# Designing an antibody Fv against a glutaredoxin family protein

The target is a glutaredoxin family protein: MAIPDVVLLTKADCHLCTEARAAVERVTKSLGVQWTEQRIDSDPQLQERFAEEIPVVLVNGIQRDFWKIDEERLTRTLKKVLES

The starting Fv, with VH and VL each numbered sequentially: VH: QVQLVQSGAEVKKPGASVKVSCKASGYSFEYSIIHWVRQAPGQGLEWMGRILALYDTTKYAPRLQDRVTMTRDTSTSTVYMELSSLRSEDTAVYYCARHIRYTGPLGYWGQGTTVTVSS VL: DVVMTQSPLSLPVTLGQPASISCKSSQSLSLPLVIGDLNWFQQRPGQSPRRLIYEISKRDSGVPDRFSGSGSGTDFTLKISRVEAEDVGVYYCMQHLYSPYTFGQGTRLEIK

Folding the sequences together gives this model.
């Protein structure tokens, strides 16, 4: 059974992050999957790559969405990982 | 259907500026990210930068950052790339390309705009 | 800048035979939480580039399954299992983990 590694990247002063957290929580809860939040504020490499796209959803290290999170698409993505 | 339609070919003299347009259709422009890539005759591809429509923010390749400006007009769903202080080595085909939200950068390309810089 | 080095730069192939293109990056394209910022593009003669592969190994819509991508770290490969006449063109890898985004030099695939 493949367990998805779901990470939401966030930063300080992020006005879209509240909705993104809620979206990720709803999807992961409905599928029984855990997720974590990673602040990028103290990580220069993550800032360089992602700061303008925050909030970002990573699944198994791959960017799957950013800014406003599409819950239906995230659900399909996580189901594919669970079914592999 | 997604389309990126670019403005027509340009011939310029050294020292002039050129402004190429790229009109997007078929998707919400608010979350659009448009990249610009150029290709000199017989050569490879060079990423020039990108513009994020949501925040009207840009990131440019360091080699070009003092000469390139990218802007957008949300009312017409159009982005622009302006390159100033043109040199003969700026002769190239200039492409706009769309960042596909779920699969990443450069997923769909415009038809290209030839810019020729000659004295 | 991250330098992307392709080999070979010229690739003559007999129809129906496999082809393989190597792309090596001057820095690892992995961060602790991030992988997959490596794409492949095809440019047929006289046309705009077309993305073939994203996230190292994912085929774009409409890309035949004879194309496959693989690799990690600094070493990446595009394979064509059986080359067809329509595959003639130049192939580029590109990284987008670090700014500026950078392409390989291109590999020209031709039918011999």
């Amino acid at each position: 059974m493949a367990i998805p590694d779901v990470v939401l990247l966030t930063k300080a002063d992020c006005h879209l992050c509240t909705e993104a957290r809620a979206a990720v929580e709803r999807v992961t809860k409905s599928l029984g999957v855990q997720w974590t939040e990673q602040r990028i504020d103290s990580d220069p490499q993550l800032q360089e790559r992602f700061a303008e796209e925050i909030p970002v959803v990573l699944v198994n290290g791959i960017q799957r969405d950013f800014w406003k999170i599409d819950e239906e698409r995230l659900t399909r993505t996580l189901k594919k990982v669970l079914e592999s | 259907q997604v389309q990126l339609v670019q403005s027509g070919a340009e011939v310029k003299k050294p020292g002039a500026s050129v402004k190429v347009s790229c009109k997007a259709s078929g998707y919400s422009f608010e979350y659009s990210i448009i990249h610009w890539v150029r290709q000199a005759p017989g050569q490879g591809l060079e990423w020039m930068g990108r513009i994020l429509a949501l925040y009207d923010t840009t990131k440019y390749a360091p080699r070009l950052q003092d000469r390139v400006t990218m802007t957008r007009d949300t009312s017409t769903s159009t982005v622009y790339m302006e390159l100033s202080s043109l040199r003969s080595e700026d002769t190239a085909v200039y492409y706009c390309a769309r960042h596909i939200r779920y699969t990443g950068p450069l997923g769909y390309w415009g038809q290209g705009t030839t810019v020729t810089v000659s004295s | 800048d991250v330098v992307m080095t392709q080999s070979p730069l010229s690739l003559p192939v007999t129809l129906g035979q496999p082809a393989s293109i190597s792309c090596k990056s001057s820095q690892s394209l992995s961060l602790p939480l991030v992988i997959g910022d490596l794409n492949w593009f095809q440019q047929r003669p006289g046309q705009s580039p077309r993305r073939l592969i994203y996230e190292i190994s994912k085929r774009d819509s409409g890309v035949p399954d004879r194309f496959s991508g693989s690799g990690s770290g600094t070493d990446f490969t595009l394979k064509i299992s059986r080359v067809e006449a329509e595959d003639v063109g130049v192939y580029y890898c590109m990284q987008h983990l670090y700014s500026p985004y950078t392409f390989g030099q291109g590999t020209r695939l031709e039918i011999k």

All structures and binding outcomes described here are computed predictions, not laboratory measurements.

## 1. VH Y102W

VH Y102W leaves predicted affinity about the same, so the starting design remains the current lead. In CDR-H3, Tyr102 lies against target Asp65 and Arg73 and hydrogen bonds to target Asp70. Tryptophan keeps the packing and reaches target Arg64, but gives up the hydrogen bond. The larger ring seems to offer no net advantage.

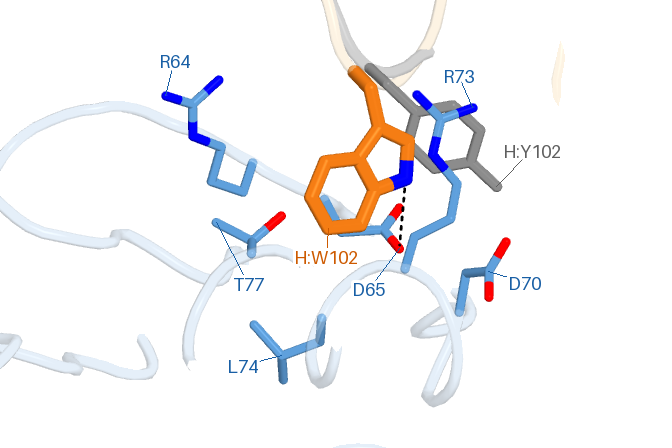
VH Y102W near target Arg64, Asp65, Asp70 and Arg73, with the old side chain gray, the new one orange and target residues blue. Only one of the repeated predictions is pictured each time, with dashes for its possible hydrogen bonds; a bond that most other predictions lack is treated as absent in the text.

## 2. VH Y31Q + VH T58R + VL L33D

The combination VH Y31Q + VH T58R + VL L33D ranks far worse than the current lead. Beforehand, VH Tyr31 in CDR-H1 rests on target Trp67 and Lys68, hydrogen bonding to the latter. VH Thr58 in CDR-H2 only grazes target Glu52, and VL Leu33 in CDR-L1 meets target Gln38.

The variant cannot be placed reliably on the target, so its contacts are unknown. Losing aromatic and aliphatic packing is a plausible cost, but no single mutation can be blamed.

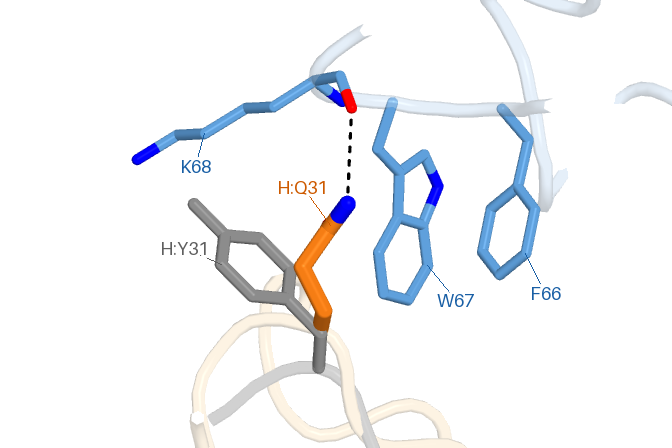
VH Y31Q beside target Phe66, Trp67 and Lys68.

## 3. VL K58Q

Predicted affinity increases with VL K58Q, and this variant becomes the current lead. Lys58 in CDR-L2 holds a positive charge close to the positive Arg64 of the target, whereas neutral glutamine makes only light contact there. Relief of repulsion is the likely benefit. The gain comes even though VL Glu55 loses its salt bridge to target Arg64 and VH Tyr102 no longer packs against target Asp65.

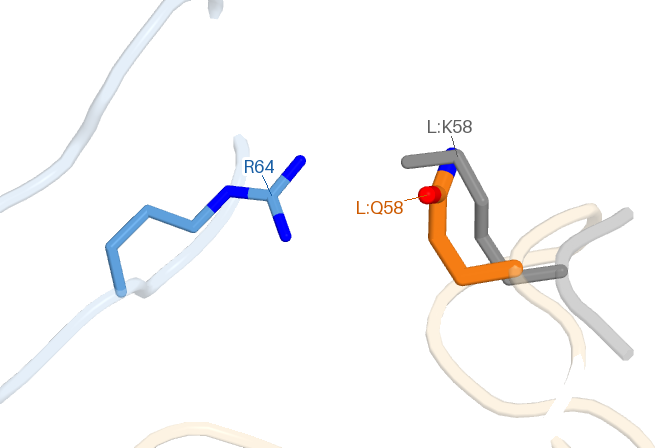
VL K58Q beside target Arg64.

## 4. VL H96I

VL H96I scores level with the current lead and is not kept. His96 in CDR-L3 makes a backbone hydrogen bond to target Arg49, which isoleucine merely brushes. Other contacts shift too: VL Leu31 gains packing against target Arg49 and VH Ile33 against target Glu53, while VH Lys59 lets go of target Glu48. These gains and losses may roughly cancel.

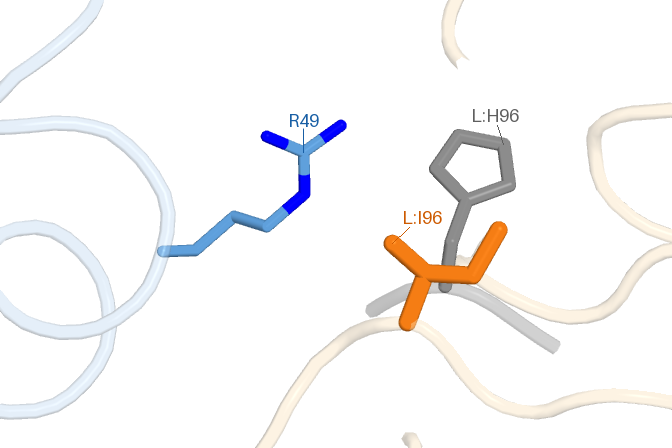
VL H96I beside target Arg49.

## 5. VL I35Y

VL I35Y is expected to hurt binding, and the current lead stands. Ile35 in CDR-L1 sits against target Gly61, and their backbones share a hydrogen bond. Tyrosine still touches that glycine but loses the bond, forming one to the backbone of target Asn60 instead. Backbone pairing requires precise geometry, which the bulky ring may disturb.

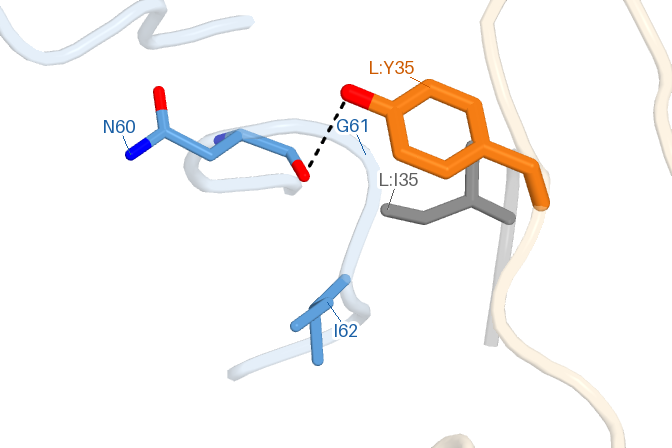
VL I35Y with target Asn60, Gly61 and Ile62.

## 6. VL I35T

At the same position, VL I35T makes no appreciable difference to predicted affinity and is set aside. Threonine, beta-branched like isoleucine but smaller and polar, preserves both the packing and the backbone hydrogen bond with target Gly61. Some contacts return elsewhere, including the salt bridge from VL Glu55 to target Arg64, without a net gain. The comparison with tyrosine suggests that backbone pairing matters more here than hydrophobicity.

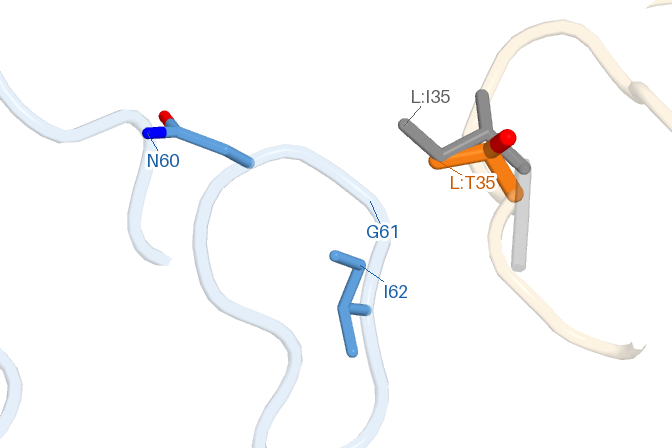
VL I35T with target Asn60, Gly61 and Ile62.

## 7. VL Y54I

The framework mutation VL Y54I ranks alongside the current lead and is not adopted. Tyr54 has only a glancing contact with target Arg64, and isoleucine has no persistent contact with the target. In this design there appears to be little to lose by removing the ring.

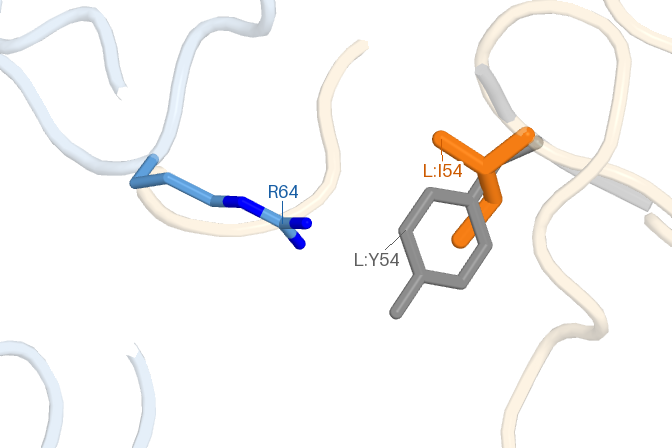
VL Y54I near target Arg64.

## 8. VH Y102D

VH Y102D scores far above the current lead and is carried forward with VL K58Q. In the outgoing lead, this CDR-H3 tyrosine packs only against target Arg73. Aspartate lies against both Arg64 and Arg73 of the target and makes a backbone hydrogen bond to Arg64. A small, negative side chain plausibly suits this positive patch, although no salt bridge is modelled. Tryptophan touches both arginines in trial 1 without benefit, so contact alone seems insufficient.

The surroundings also adjust. VL Tyr54 now hydrogen bonds to target Arg64, VH Arg101 packs against target Arg73, and VL Asp37 packs against target Arg49. Meanwhile, the polar links from VH Lys59 to target Glu48 and from VL His96 to target Arg49 disappear.

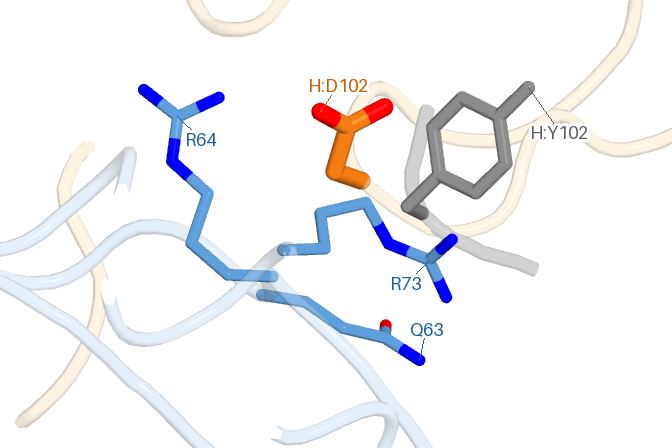
VH Y102D among target Gln63, Arg64 and Arg73.

## 9. VL Y98N

Predicted affinity is essentially unchanged by VL Y98N, so the current lead stays. Tyr98 in CDR-L3 hydrogen bonds to target Gln45, while the shorter asparagine only skims target Glu48. Either that bond contributes little, or new packing between VH Tyr55 and target His15 compensates.

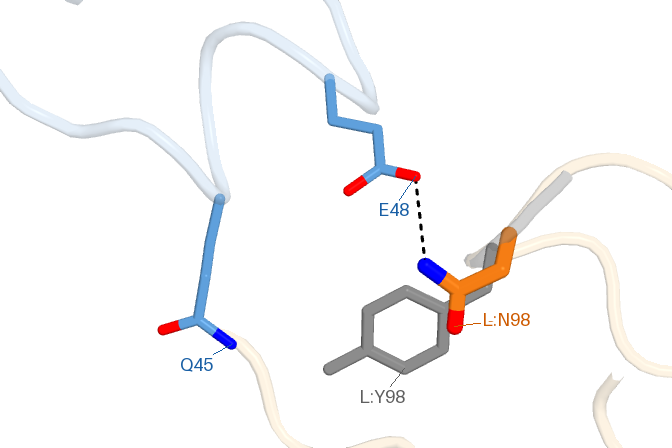
VL Y98N near target Gln45 and Glu48.

## 10. VH R101W

With VH R101W, predicted affinity is much lower, and the mutation is dropped. Arg101 in CDR-H3 forms a salt bridge with target Asp65 and hydrogen bonds to the target backbone at Phe66 and Lys68. Tryptophan retains the packing against target Phe66 and Arg73 but none of these polar interactions. It also removes a like charge near target Arg73, yet that relief is apparently small beside the loss.

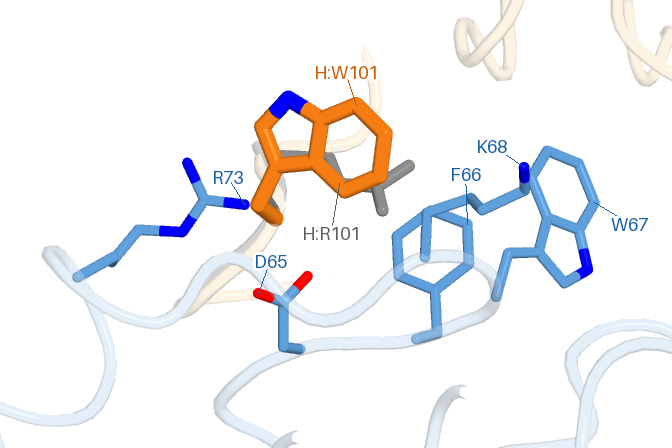
VH R101W with target Asp65, Phe66, Lys68 and Arg73.

## 11. VL I35Q

VL I35Q is expected neither to help nor to hurt, and is not retained. Glutamine reproduces the packing of isoleucine against target Gly61 and Ile62, along with the backbone hydrogen bond to Gly61. Because glutamine is not beta-branched, that shape seems unnecessary at this CDR-L1 position.

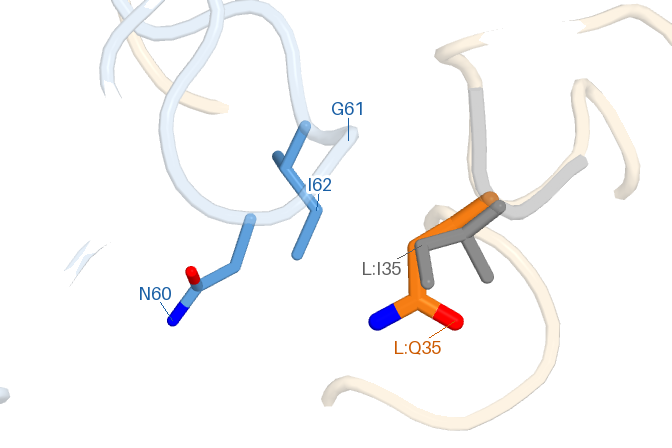
VL I35Q with target Asn60, Gly61 and Ile62.

## 12. VL D37Y

Predicted affinity decreases sharply with VL D37Y, leaving the current lead in place. Asp37 in CDR-L1 both packs against target Arg49 and forms a salt bridge with it, whereas tyrosine offers only packing. Among other shifts, VL Tyr54 loses its hydrogen bond to target Arg64 and VH Ile33 leaves target Trp67. New polar contacts elsewhere do not rescue the design. As in trial 10, an aromatic ring appears to be a poor substitute for a charge pair.

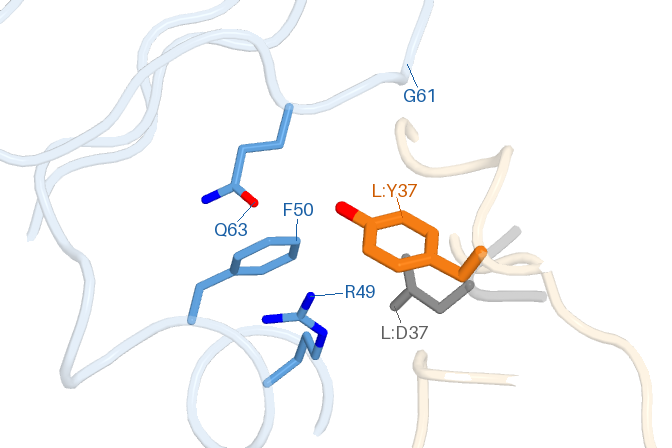
VL D37Y with target Arg49, Phe50, Gly61 and Gln63.

## 13. VL I35S

VL I35S roughly ties with the current lead, which keeps its isoleucine. The small serine gives up contact with target Ile62 but holds the packing and backbone hydrogen bond at target Gly61. Threonine, glutamine and serine all preserve this bond and are tolerated, while tyrosine loses it and ranks worse. This position probably contributes mainly through its backbone.

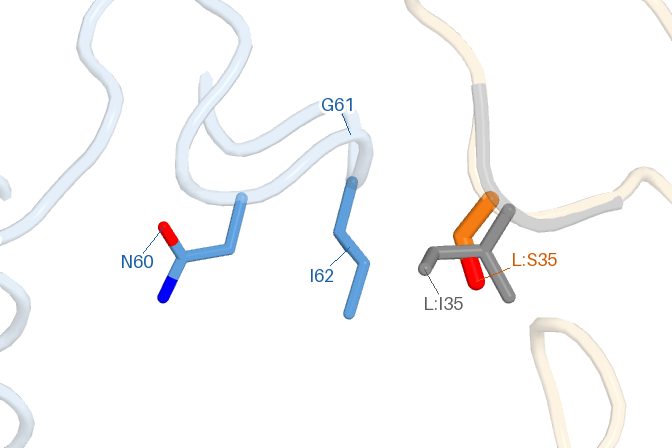
VL I35S with target Asn60, Gly61 and Ile62.

## 14. VH Y55H + VH R101Y + VH D102P

Together, VH Y55H + VH R101Y + VH D102P score far below the current lead and are discarded. In CDR-H2, Tyr55 rests on target Trp67, but histidine makes no lasting contact. In CDR-H3, Tyr101 still packs against target Phe66 but lacks the arginine's salt bridge and hydrogen bonds. VH Pro102 stays against target Arg64 and Arg73, but has neither a charge nor a backbone NH, and the hydrogen bond to Arg64 is gone.

Trial 10 makes the change at VH position 101 a reasonable suspect, though the individual costs cannot be separated.

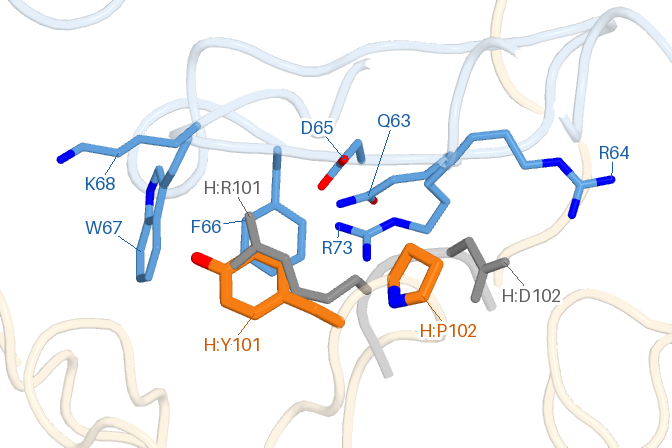
VH R101Y + VH D102P with target Arg64, Asp65, Phe66, Lys68 and Arg73.

## 15. VH A53V + VH H99Q + VH R101K

Predicted affinity is higher with VH A53V + VH H99Q + VH R101K, and all three enter the current lead. Neither alanine nor valine at position 53 in CDR-H2 steadily contacts the target. In CDR-H3, His99 packs against target Phe66, whereas glutamine lightly touches target Glu53, Gln63 and Phe66.

VH Lys101 keeps the salt bridge to target Asp65, the hydrogen bond to the Phe66 backbone and the packing against Phe66 and Arg73. It loses the bond to target Lys68, but its charge is no longer close to target Arg73. Keeping the attraction with less repulsion could explain the gain, although no variant isolates the lysine's contribution.

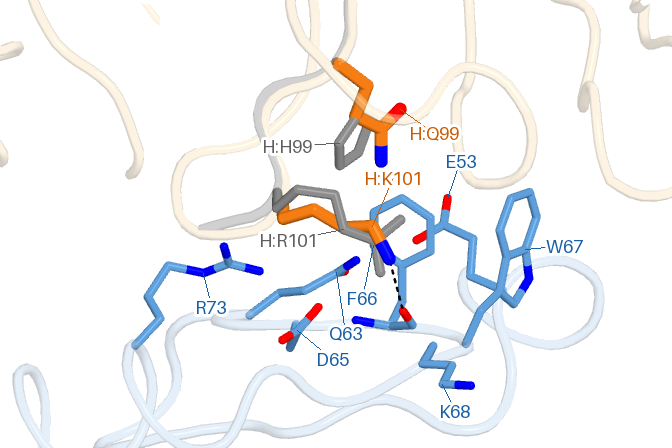
VH R101K + VH H99Q with target Glu53, Gln63, Asp65, Phe66 and Arg73.

## 16. VH K101R + VH T103D + VL D37P

The variant VH K101R + VH T103D + VL D37P ranks worse than the current lead and is not kept. The restored VH Arg101 pairs with target Asp65, but again brings like charge near target Arg73, and it bonds to the target backbone at Lys68 instead of Phe66. Thr103 in CDR-H3 brushes target Gln63 and Arg64, while aspartate there finds no steady partner. In CDR-L1, Pro37 loses the salt bridge to target Arg49 and hardly reaches it.

Both the renewed repulsion and the missing salt bridge may contribute, the latter in keeping with trial 12.

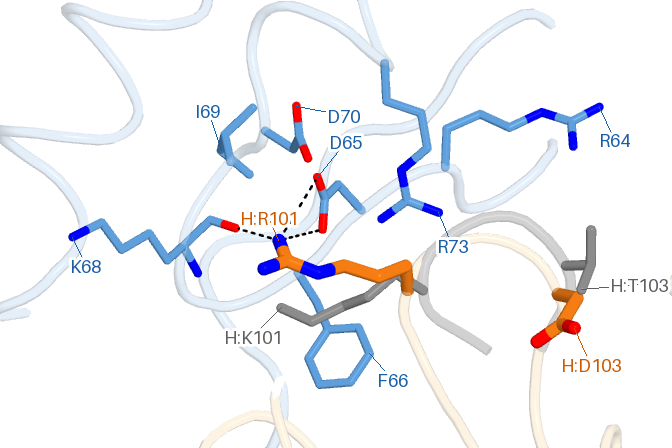
VH K101R + VH T103D with target Arg64, Asp65, Phe66, Lys68 and Arg73.

## The final design and what the target wants

The best design overall comes from trial 15 and carries VH A53V + VH H99Q + VH R101K + VH Y102D + VL K58Q. It ranks far better than the starting Fv, and its interface is predicted with confidence.

Its sequence is: VH: QVQLVQSGAEVKKPGASVKVSCKASGYSFEYSIIHWVRQAPGQGLEWMGRILVLYDTTKYAPRLQDRVTMTRDTSTSTVYMELSSLRSEDTAVYYCARQIKDTGPLGYWGQGTTVTVSS VL: DVVMTQSPLSLPVTLGQPASISCKSSQSLSLPLVIGDLNWFQQRPGQSPRRLIYEISQRDSGVPDRFSGSGSGTDFTLKISRVEAEDVGVYYCMQHLYSPYTFGQGTRLEIK

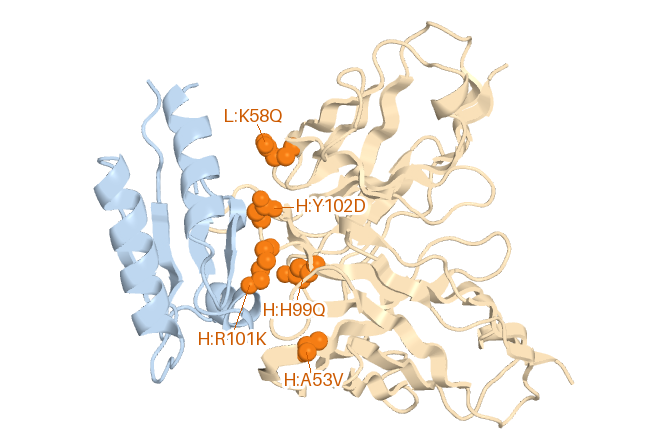
The final complex, with the target pale blue, the binder pale orange and side chains that differ from the start as orange spheres.

The predictions favor matching the target's charges locally. VH position 101 calls for a positive side chain to pair with target Asp65, with lysine present in the best combination. Its neighbor, VH position 102, does best with aspartate against target Arg64 and Arg73. VL position 37 favors aspartate opposite target Arg49, and VL position 58 favors neutral glutamine over lysine near target Arg64. VL position 35 accepts varied side chains, apparently provided that its backbone still pairs with target Gly61.

Around these sites, the model places VH Tyr31, Ile33, Leu52, Leu54 and Tyr55 against target Trp67, pairs VH Arg50 with target Glu52 and Glu53, and sets VL Val34 against target Phe50 and Leu58. None is mutated alone, so the case for keeping their chemistry rests mainly on the modelled structure.

The predictions argue against replacing the salt bridges at VH 101 or VL 37 with aromatic packing, putting a bulky ring at VL 35, and holding positive charge close to target Arg64 or, less certainly, Arg73.